# A helical minibinder against a hemerythrin domain-containing protein

A phenylalanine at the end of a helix was the landmark of this site, with both binder helices gathered around its ring. It belonged to a hemerythrin domain-containing protein from an Acidimicrobiales bacterium. All structures and binding effects described here were computed, and none was measured.

Target sequence: MAELTAEHEEILTRAWALVEATRAGREPSTEEVDALLARLDVHVAKEEYGLYPELRELEGLGEAENATLEEEHRVIRDAIVAGGFDHHDYYALAAHIEVEELELFSTAMFLFDDREWADLDTVHHSANEAAPVPVVDFSEIQANPRPAPTGDW

Starting 65-residue binder: MSEKRKKRKRHFPVLRPYLRRIVYLVRKIRELQGEGGDPAVIASLEAALEATQQKVADLFAFVNA

This is the structural model for those sequences.
Amino acid sequence: MAELTAEHEEILTRAWALVEATRAGREPSTEEVDALLARLDVHVAKEEYGLYPELRELEGLGEAENATLEEEHRVIRDAIVAGGFDHHDYYALAAHIEVEELELFSTAMFLFDDREWADLDTVHHSANEAAPVPVVDFSEIQANPRPAPTGDW
Amino acid sequence: MSEKRKKRKRHFPVLRPYLRRIVYLVRKIRELQGEGGDPAVIASLEAALEATQQKVADLFAFVNA
């Protein structure tokens, strides 16, 4: 869970920078957008091929809920690509992450044995290999309060 | 299936509604804070959130005992 939580913090931080650019009337650089999409795509693969299927197998995640979470991934990604990423888009992203961290991660910690954790490790390594992202040392992500406020605009 | 896994699976239906209640309470508190809601109502919801979190912690401790 630590890897996914650290990725959530990075995604929220990068997404908030896009909101700030929109508020300032500035278009984010191609580099900013590509960096966020690269991190998001690897992260989404870990959830959709690892966490969500493992939870589904143990009946920790319902089929309709799984489908909603995956649709939210597509909607969030499309909003980043479309430009003009605003605080409504940010709230949707933050709310999506909130369900994962408050409900799904706790469910995994309750239900998973060593086998499911090993399966996740395998998926996480494969996703990192298949879609290389600039090196991010998750141990260097500070133990600071969460980036960018949720619910306040 | 091990005895621990059976215990966890049996008690997950008790855990799930508590987790969903935590999500609801977190969001409701944030909504009311953003609208300048009644501090007494907010304090009541915060107490309910803390109690629900304690129920979750107790259940984790129980299944891992």

The binder's first helix ran from that ring, target Phe110, past a nonpolar patch at Leu102, with its arginines pairing with acidic target residues along the way. The second helix met Phe110 through binder Leu59, Phe60 and Val63. Each candidate carried substitutions in the running best binder.

## 1. Phe12→Asn and Phe60→Met

Introducing Phe12→Asn and Phe60→Met was predicted to lower binding sharply. Binder Phe12 had rested against target Gly60, Thr107, Phe110 and Leu111, and binder Phe60 against Met109 and Phe110. The candidate could not be docked reliably. Removing both rings probably undermined the hydrophobic anchor, though neither loss was tested alone.

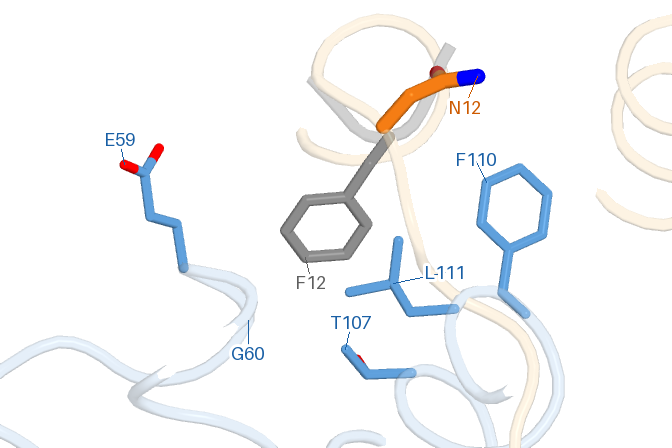
Phe12→Asn overlaid on the earlier pose near target Thr107, Phe110 and Leu111, with the old side chain gray, the new one orange and target residues blue. Here and below, any dashes link polar atoms that lie close in one sampled model; the description keeps to bonds found in a majority of the models.

## 2. Gln33→Ile

Gln33→Ile came out as affinity-neutral in the prediction. Neither side chain made a lasting contact from this first-helix position, which probably explains the indifference. Binder Arg8 lost its salt bridge to target Asp113 at no evident cost, and the starting design stood.

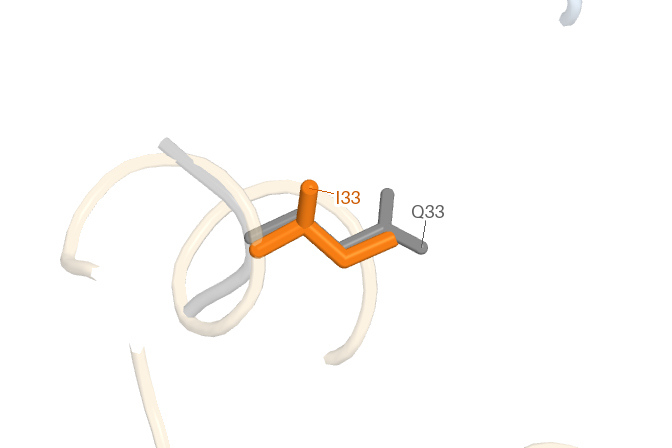
Gln33→Ile, with no target residue near enough to be drawn.

## 3. Arg30→Lys

The Arg30→Lys variant's predicted affinity rose above the running best. Lysine preserved this first-helix position's salt bridge to target Glu98 and also lay against Pro149. Added nonpolar contact with the charge pair intact was a plausible source of the gain. Lys30 was carried forward.

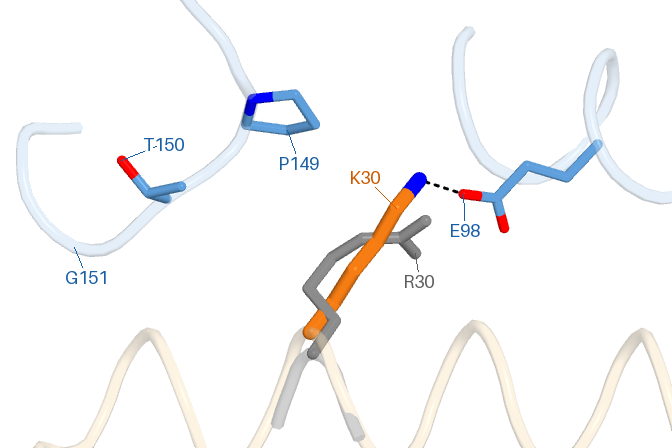
Arg30→Lys beside target Glu98 and Pro149.

## 4. Arg8→Leu and Leu59→Ile

Frankly, the Arg8→Leu, Leu59→Ile mutant looked like a long step backward in the model. Binder Arg8 had leaned on target Phe110, hydrogen-bonded to its backbone and paired with Asp113, while Leu59 met the same ring from the second helix. No trustworthy pose emerged. Leucine cannot supply arginine's polar bonds, and β-branched isoleucine may have fitted poorly; either could have been responsible.

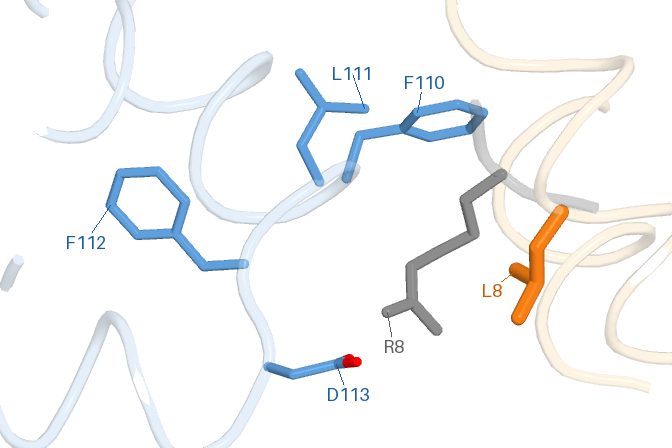
Arg8→Leu overlaid on the earlier pose near target Phe110 and Asp113.

## 5. His11→Tyr and Phe12→Tyr

Per the model, His11→Tyr with Phe12→Tyr left affinity about where it was. Binder position 11 only grazed target Phe110 with either ring. Tyr12 retained phenylalanine's contacts and added a hydrogen bond to the backbone of target Gly60, while binder Arg8 lost its bond to the Phe110 backbone. These changes may have cancelled, and the pair was not kept.

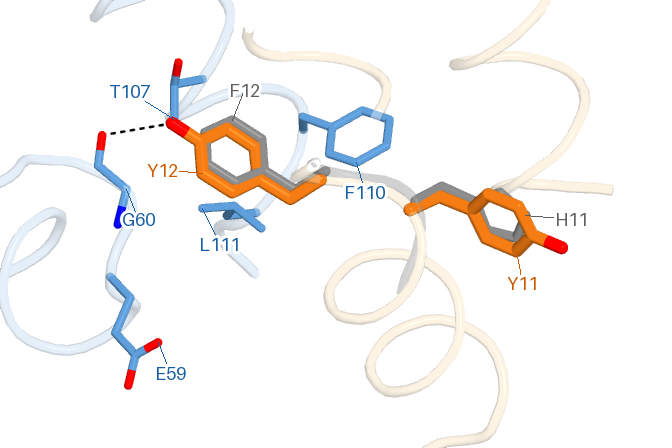
His11→Tyr and Phe12→Tyr near target Gly60, Thr107, Phe110 and Leu111.

## 6. Gly34→Ala

In silico, the Gly34→Ala variant's affinity was on par with the running best. Both residues merely brushed target Gly151 from the far end of the first helix. Alanine generally suits helices better, but its methyl apparently found little to engage, and Gly34 stayed.

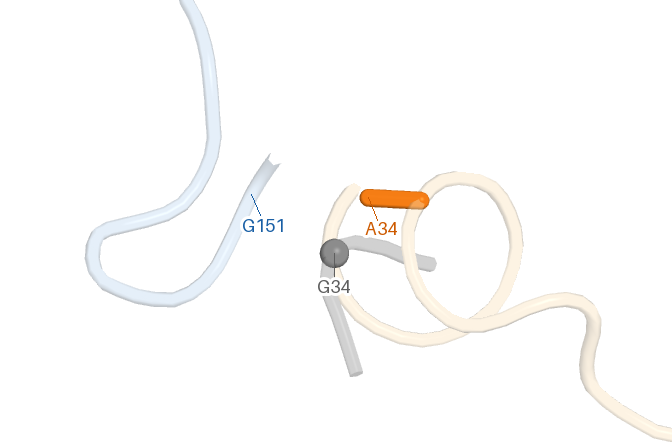
Gly34→Ala beside target Gly151.

## 7. Lys30→Tyr and Leu49→Lys

Introducing Lys30→Tyr and Leu49→Lys raised predicted binding. Lys30 had paired with target Glu98 and touched Pro149. Tyrosine instead settled against Tyr91, Ala94, Ala95, Glu98 and Pro147, and hydrogen-bonded to Glu98. On the second helix, where Leu49 had made no stable contact, Lys49 took over the salt bridge to Glu98.

This looked like a division of labor, with the ring covering a largely nonpolar surface and lysine answering the charge, although their shares could not be separated. Binder Val23 also moved from target Leu102 to Val99. Both substitutions were carried forward.

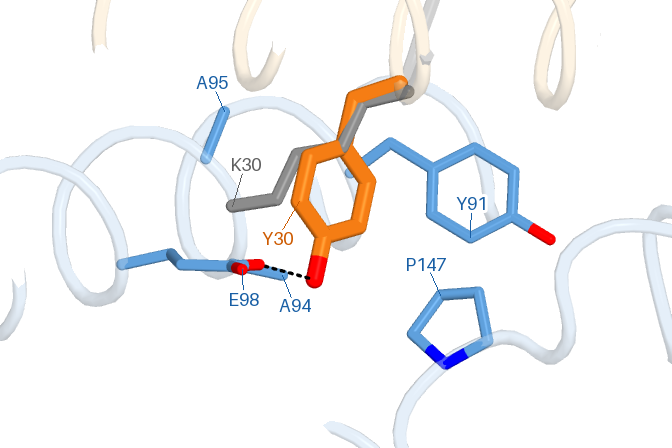
Lys30→Tyr among target Tyr91, Ala94, Ala95, Glu98 and Pro147, with the old binder overlaid on the new pose.

## 8. Arg5→Tyr and Arg20→Lys

Arg5→Tyr with Arg20→Lys registered as affinity-enhancing in the calculation. Early in the first helix, Arg5 had formed salt bridges with target Asp113 and Glu116. Tyr5 gave these up, lay against Phe112 and Asp113, and hydrogen-bonded to the Leu111 backbone. At mid-helix, Lys20 kept arginine's salt bridges to target Glu65 and Glu103, with less packing.

Nearby, binder Lys9 gained contact with target Leu111, and Arg8 switched its backbone bond from Phe110 to Met109. A closer fit around this loop may have outweighed the lost charge pairs, but neither substitution was isolated. Both joined the running best.

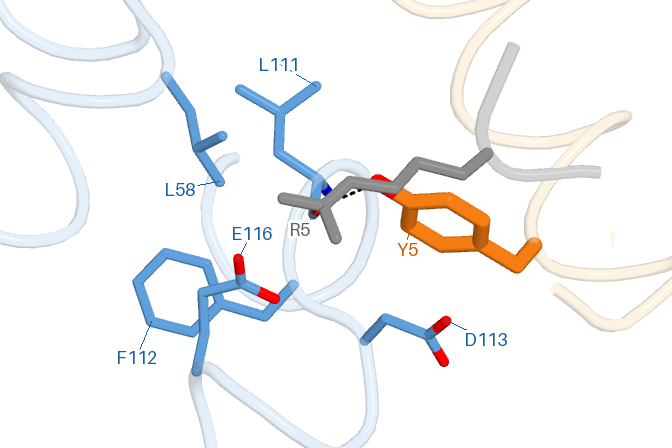
Arg5→Tyr near target Leu111, Phe112, Asp113 and Glu116.

## 9. Phe12→Thr and Arg27→Thr

The modelled affinity of the Phe12→Thr, Arg27→Thr variant sank far below the running best. Binder Phe12 had covered target Thr107, Phe110 and Leu111, while Arg27 paired with Glu72 and rested on Val99. The model found no convincing placement. Threonine was probably too short for either role, and it is also a poor helix former.

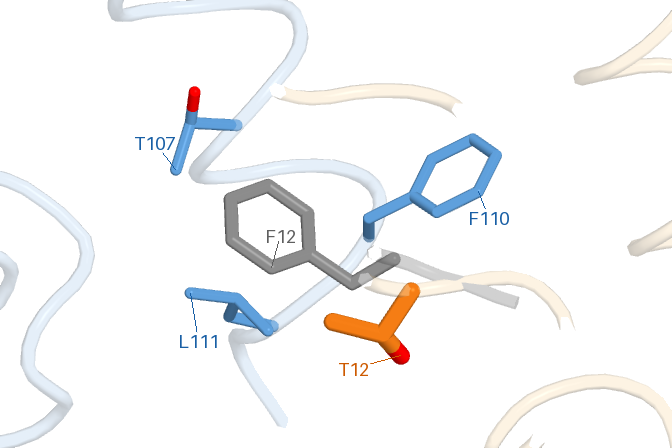
Phe12→Thr overlaid on the earlier pose near target Thr107, Phe110 and Leu111.

## 10. Phe12→Leu and Gln33→Ile

The Phe12→Leu, Gln33→Ile mutant looked like a step backward in the prediction. Leu12 held on to target Leu111 but lost Thr107 and Phe110, and binder Tyr5 lost its hold on the neighboring loop. Gln33 had by now reached target Tyr91, and Ile33 kept that contact while adding Pro147. The missing ring seemed the likelier cause, suggesting that hydrophobicity alone was insufficient at position 12.

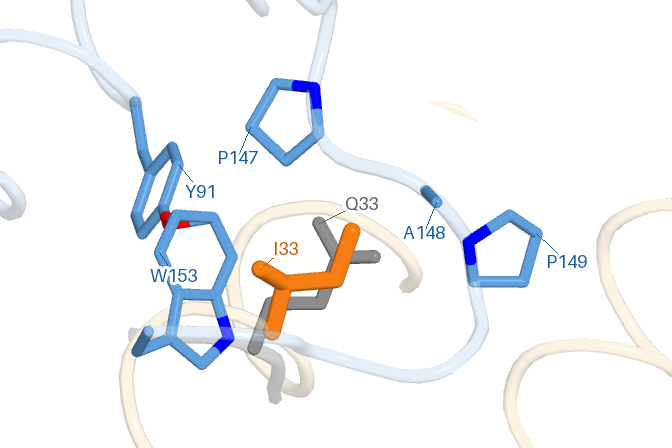
Gln33→Ile near target Tyr91 and Pro147.

## 11. Met1→Phe and Ile22→Leu

According to the model, Met1→Phe with Ile22→Leu did not appreciably alter affinity. The binder's terminal methionine had skimmed target Asp113, and phenylalanine found no regular partner. At mid-helix, Ile22 had sat against target Leu102, which leucine hardly reached. Gains elsewhere, including binder Leu15 against target Ser106, may have compensated. Neither substitution was kept.

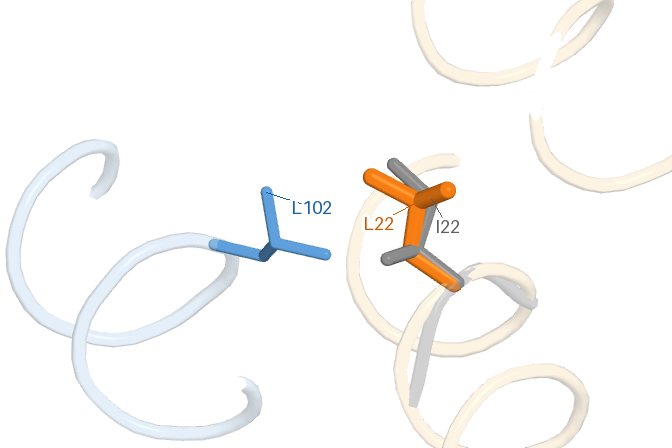
Ile22→Leu beside target Leu102.

## 12. His11→Val

Computed affinity for His11→Val was level with the running best. Valine turned a glancing contact with target Phe110 into real packing, but binder Leu59 lost its contact with that ring, and Tyr30 lost target Pro147. The exchange seemed to yield no net benefit, and His11 remained.

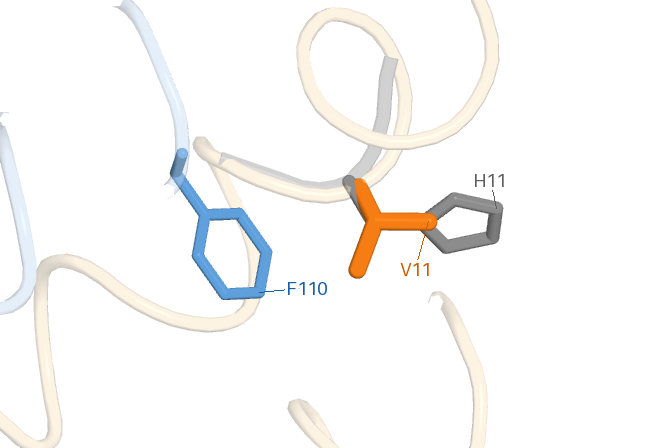
His11→Val beside target Phe110.

## 13. Lys9→Arg and Phe12→Tyr

Introducing Lys9→Arg and Phe12→Tyr left predicted binding intact. Arg9 lay against target Leu111 as lysine had, and Tyr12 kept Thr107, Phe110 and Leu111, this time without a bond to Gly60. The ring, more than its hydroxyl, appeared to matter. The running best was unchanged.

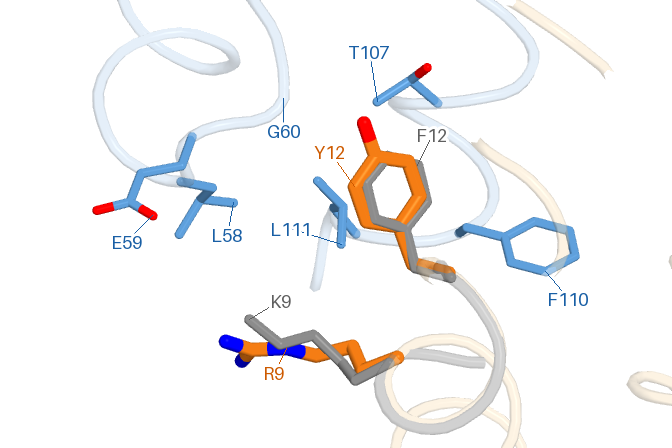
Lys9→Arg and Phe12→Tyr near target Thr107, Phe110 and Leu111.

## 14. Val26→Leu and Lys49→Tyr

Val26→Leu with Lys49→Tyr was predicted to be strongly affinity-reducing. Binder Val26 had rested against target Glu98, and Lys49 had paired with its charge. Leu26 met Leu102 instead, and Tyr49 only brushed that leucine. The whole binder shifted, costing Tyr5 and Arg8 their backbone hydrogen bonds. The lost salt bridge, the added bulk or both may have unseated it.

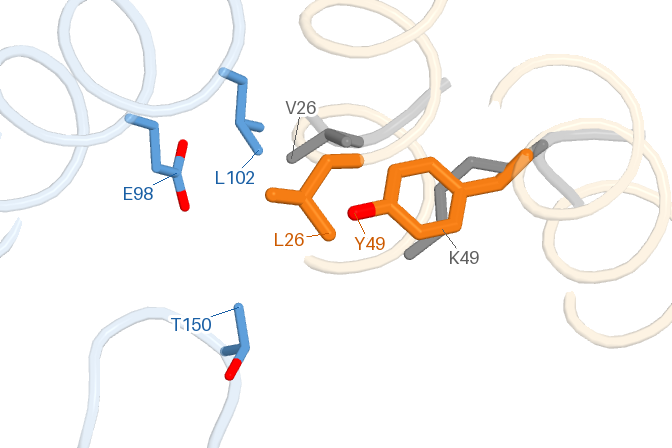
Val26→Leu and Lys49→Tyr near target Glu98 and Leu102, with the old binder overlaid on the new pose.

## 15. Glu46→Ala and Val63→Ile

The Glu46→Ala, Val63→Ile variant's expected affinity fell below the running best. On the second helix, Ala46 gave up a marginal contact with target Pro149, while Ile63 met Phe110 as valine had. The contacts offered no clear explanation for the decline.

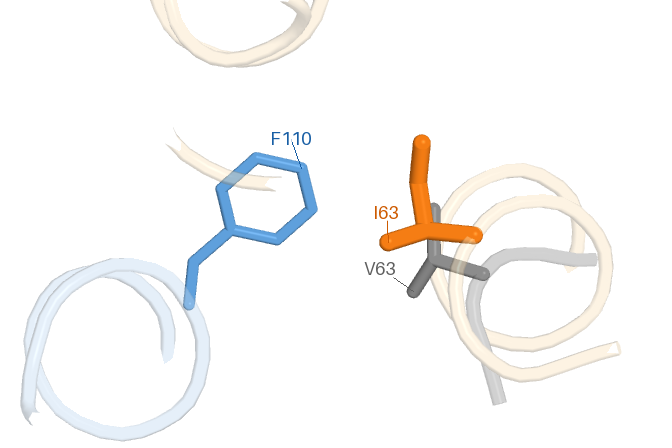
Val63→Ile beside target Phe110.

## 16. Tyr30→Arg and Gln33→Arg

The Tyr30→Arg, Gln33→Arg mutant looked like a setback in the model. Arg30 touched target Ala92 and Ala95 but lost tyrosine's contacts with Tyr91, Ala94, Glu98 and Pro147. Arg33 let go of Tyr91, and binder Arg27 lost Glu72 and Val99. Flexible, charged side chains probably suited this largely nonpolar patch poorly.

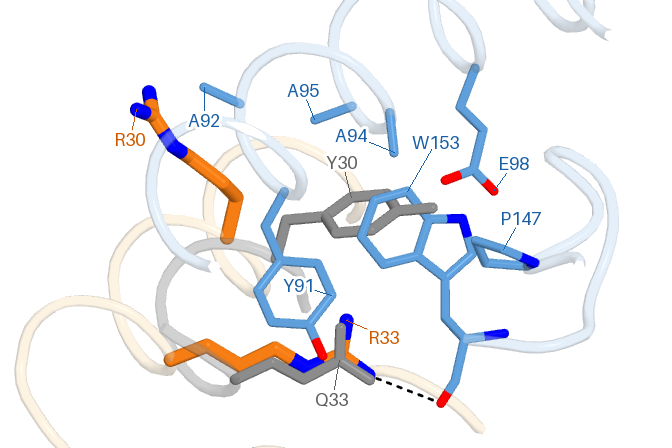
Tyr30→Arg and Gln33→Arg near target Tyr91, Ala92, Ala95, Glu98 and Pro147.

## What this target wanted from a binder

Candidate 8 was the best overall, differing from the start by Arg5→Tyr, Arg20→Lys, Arg30→Tyr and Leu49→Lys. Its predicted binding was far better than the starting design's, and its interface was modelled with confidence.

Final binder: MSEKYKKRKRHFPVLRPYLKRIVYLVRKIYELQGEGGDPAVIASLEAAKEATQQKVADLFAFVNA

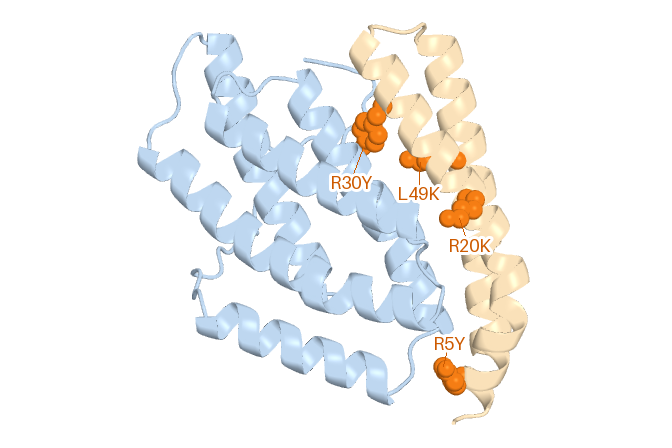
The final complex, with the target pale blue, the binder pale orange and side chains that differ from the start shown as orange spheres.

The predictions favored a hydrophobic collar around target Phe110, made of a phenylalanine or tyrosine at binder position 12 together with Leu15, Leu59, Phe60 and Val63. Beside it, binder Tyr5 and Arg8 bonded to the target backbone. Farther along, the favored design placed Tyr30 on the patch around target Tyr91 and Ala95, with aliphatic residues at 19, 22, 23 and 26 in between. Positive charges belonged opposite target glutamates: Lys20 at Glu65 and Glu103, Arg27 at Glu72, and Lys49 at Glu98.

The substitutions tried at binder positions 1, 9, 11 and 34 made little predicted difference. With the caveat that every decline came from paired substitutions, the predictions argued against removing the ring at 12, replacing Arg8 or Arg27 with shorter uncharged residues, putting arginines at both 30 and 33, or enlarging Val26 while giving up the charge at 49.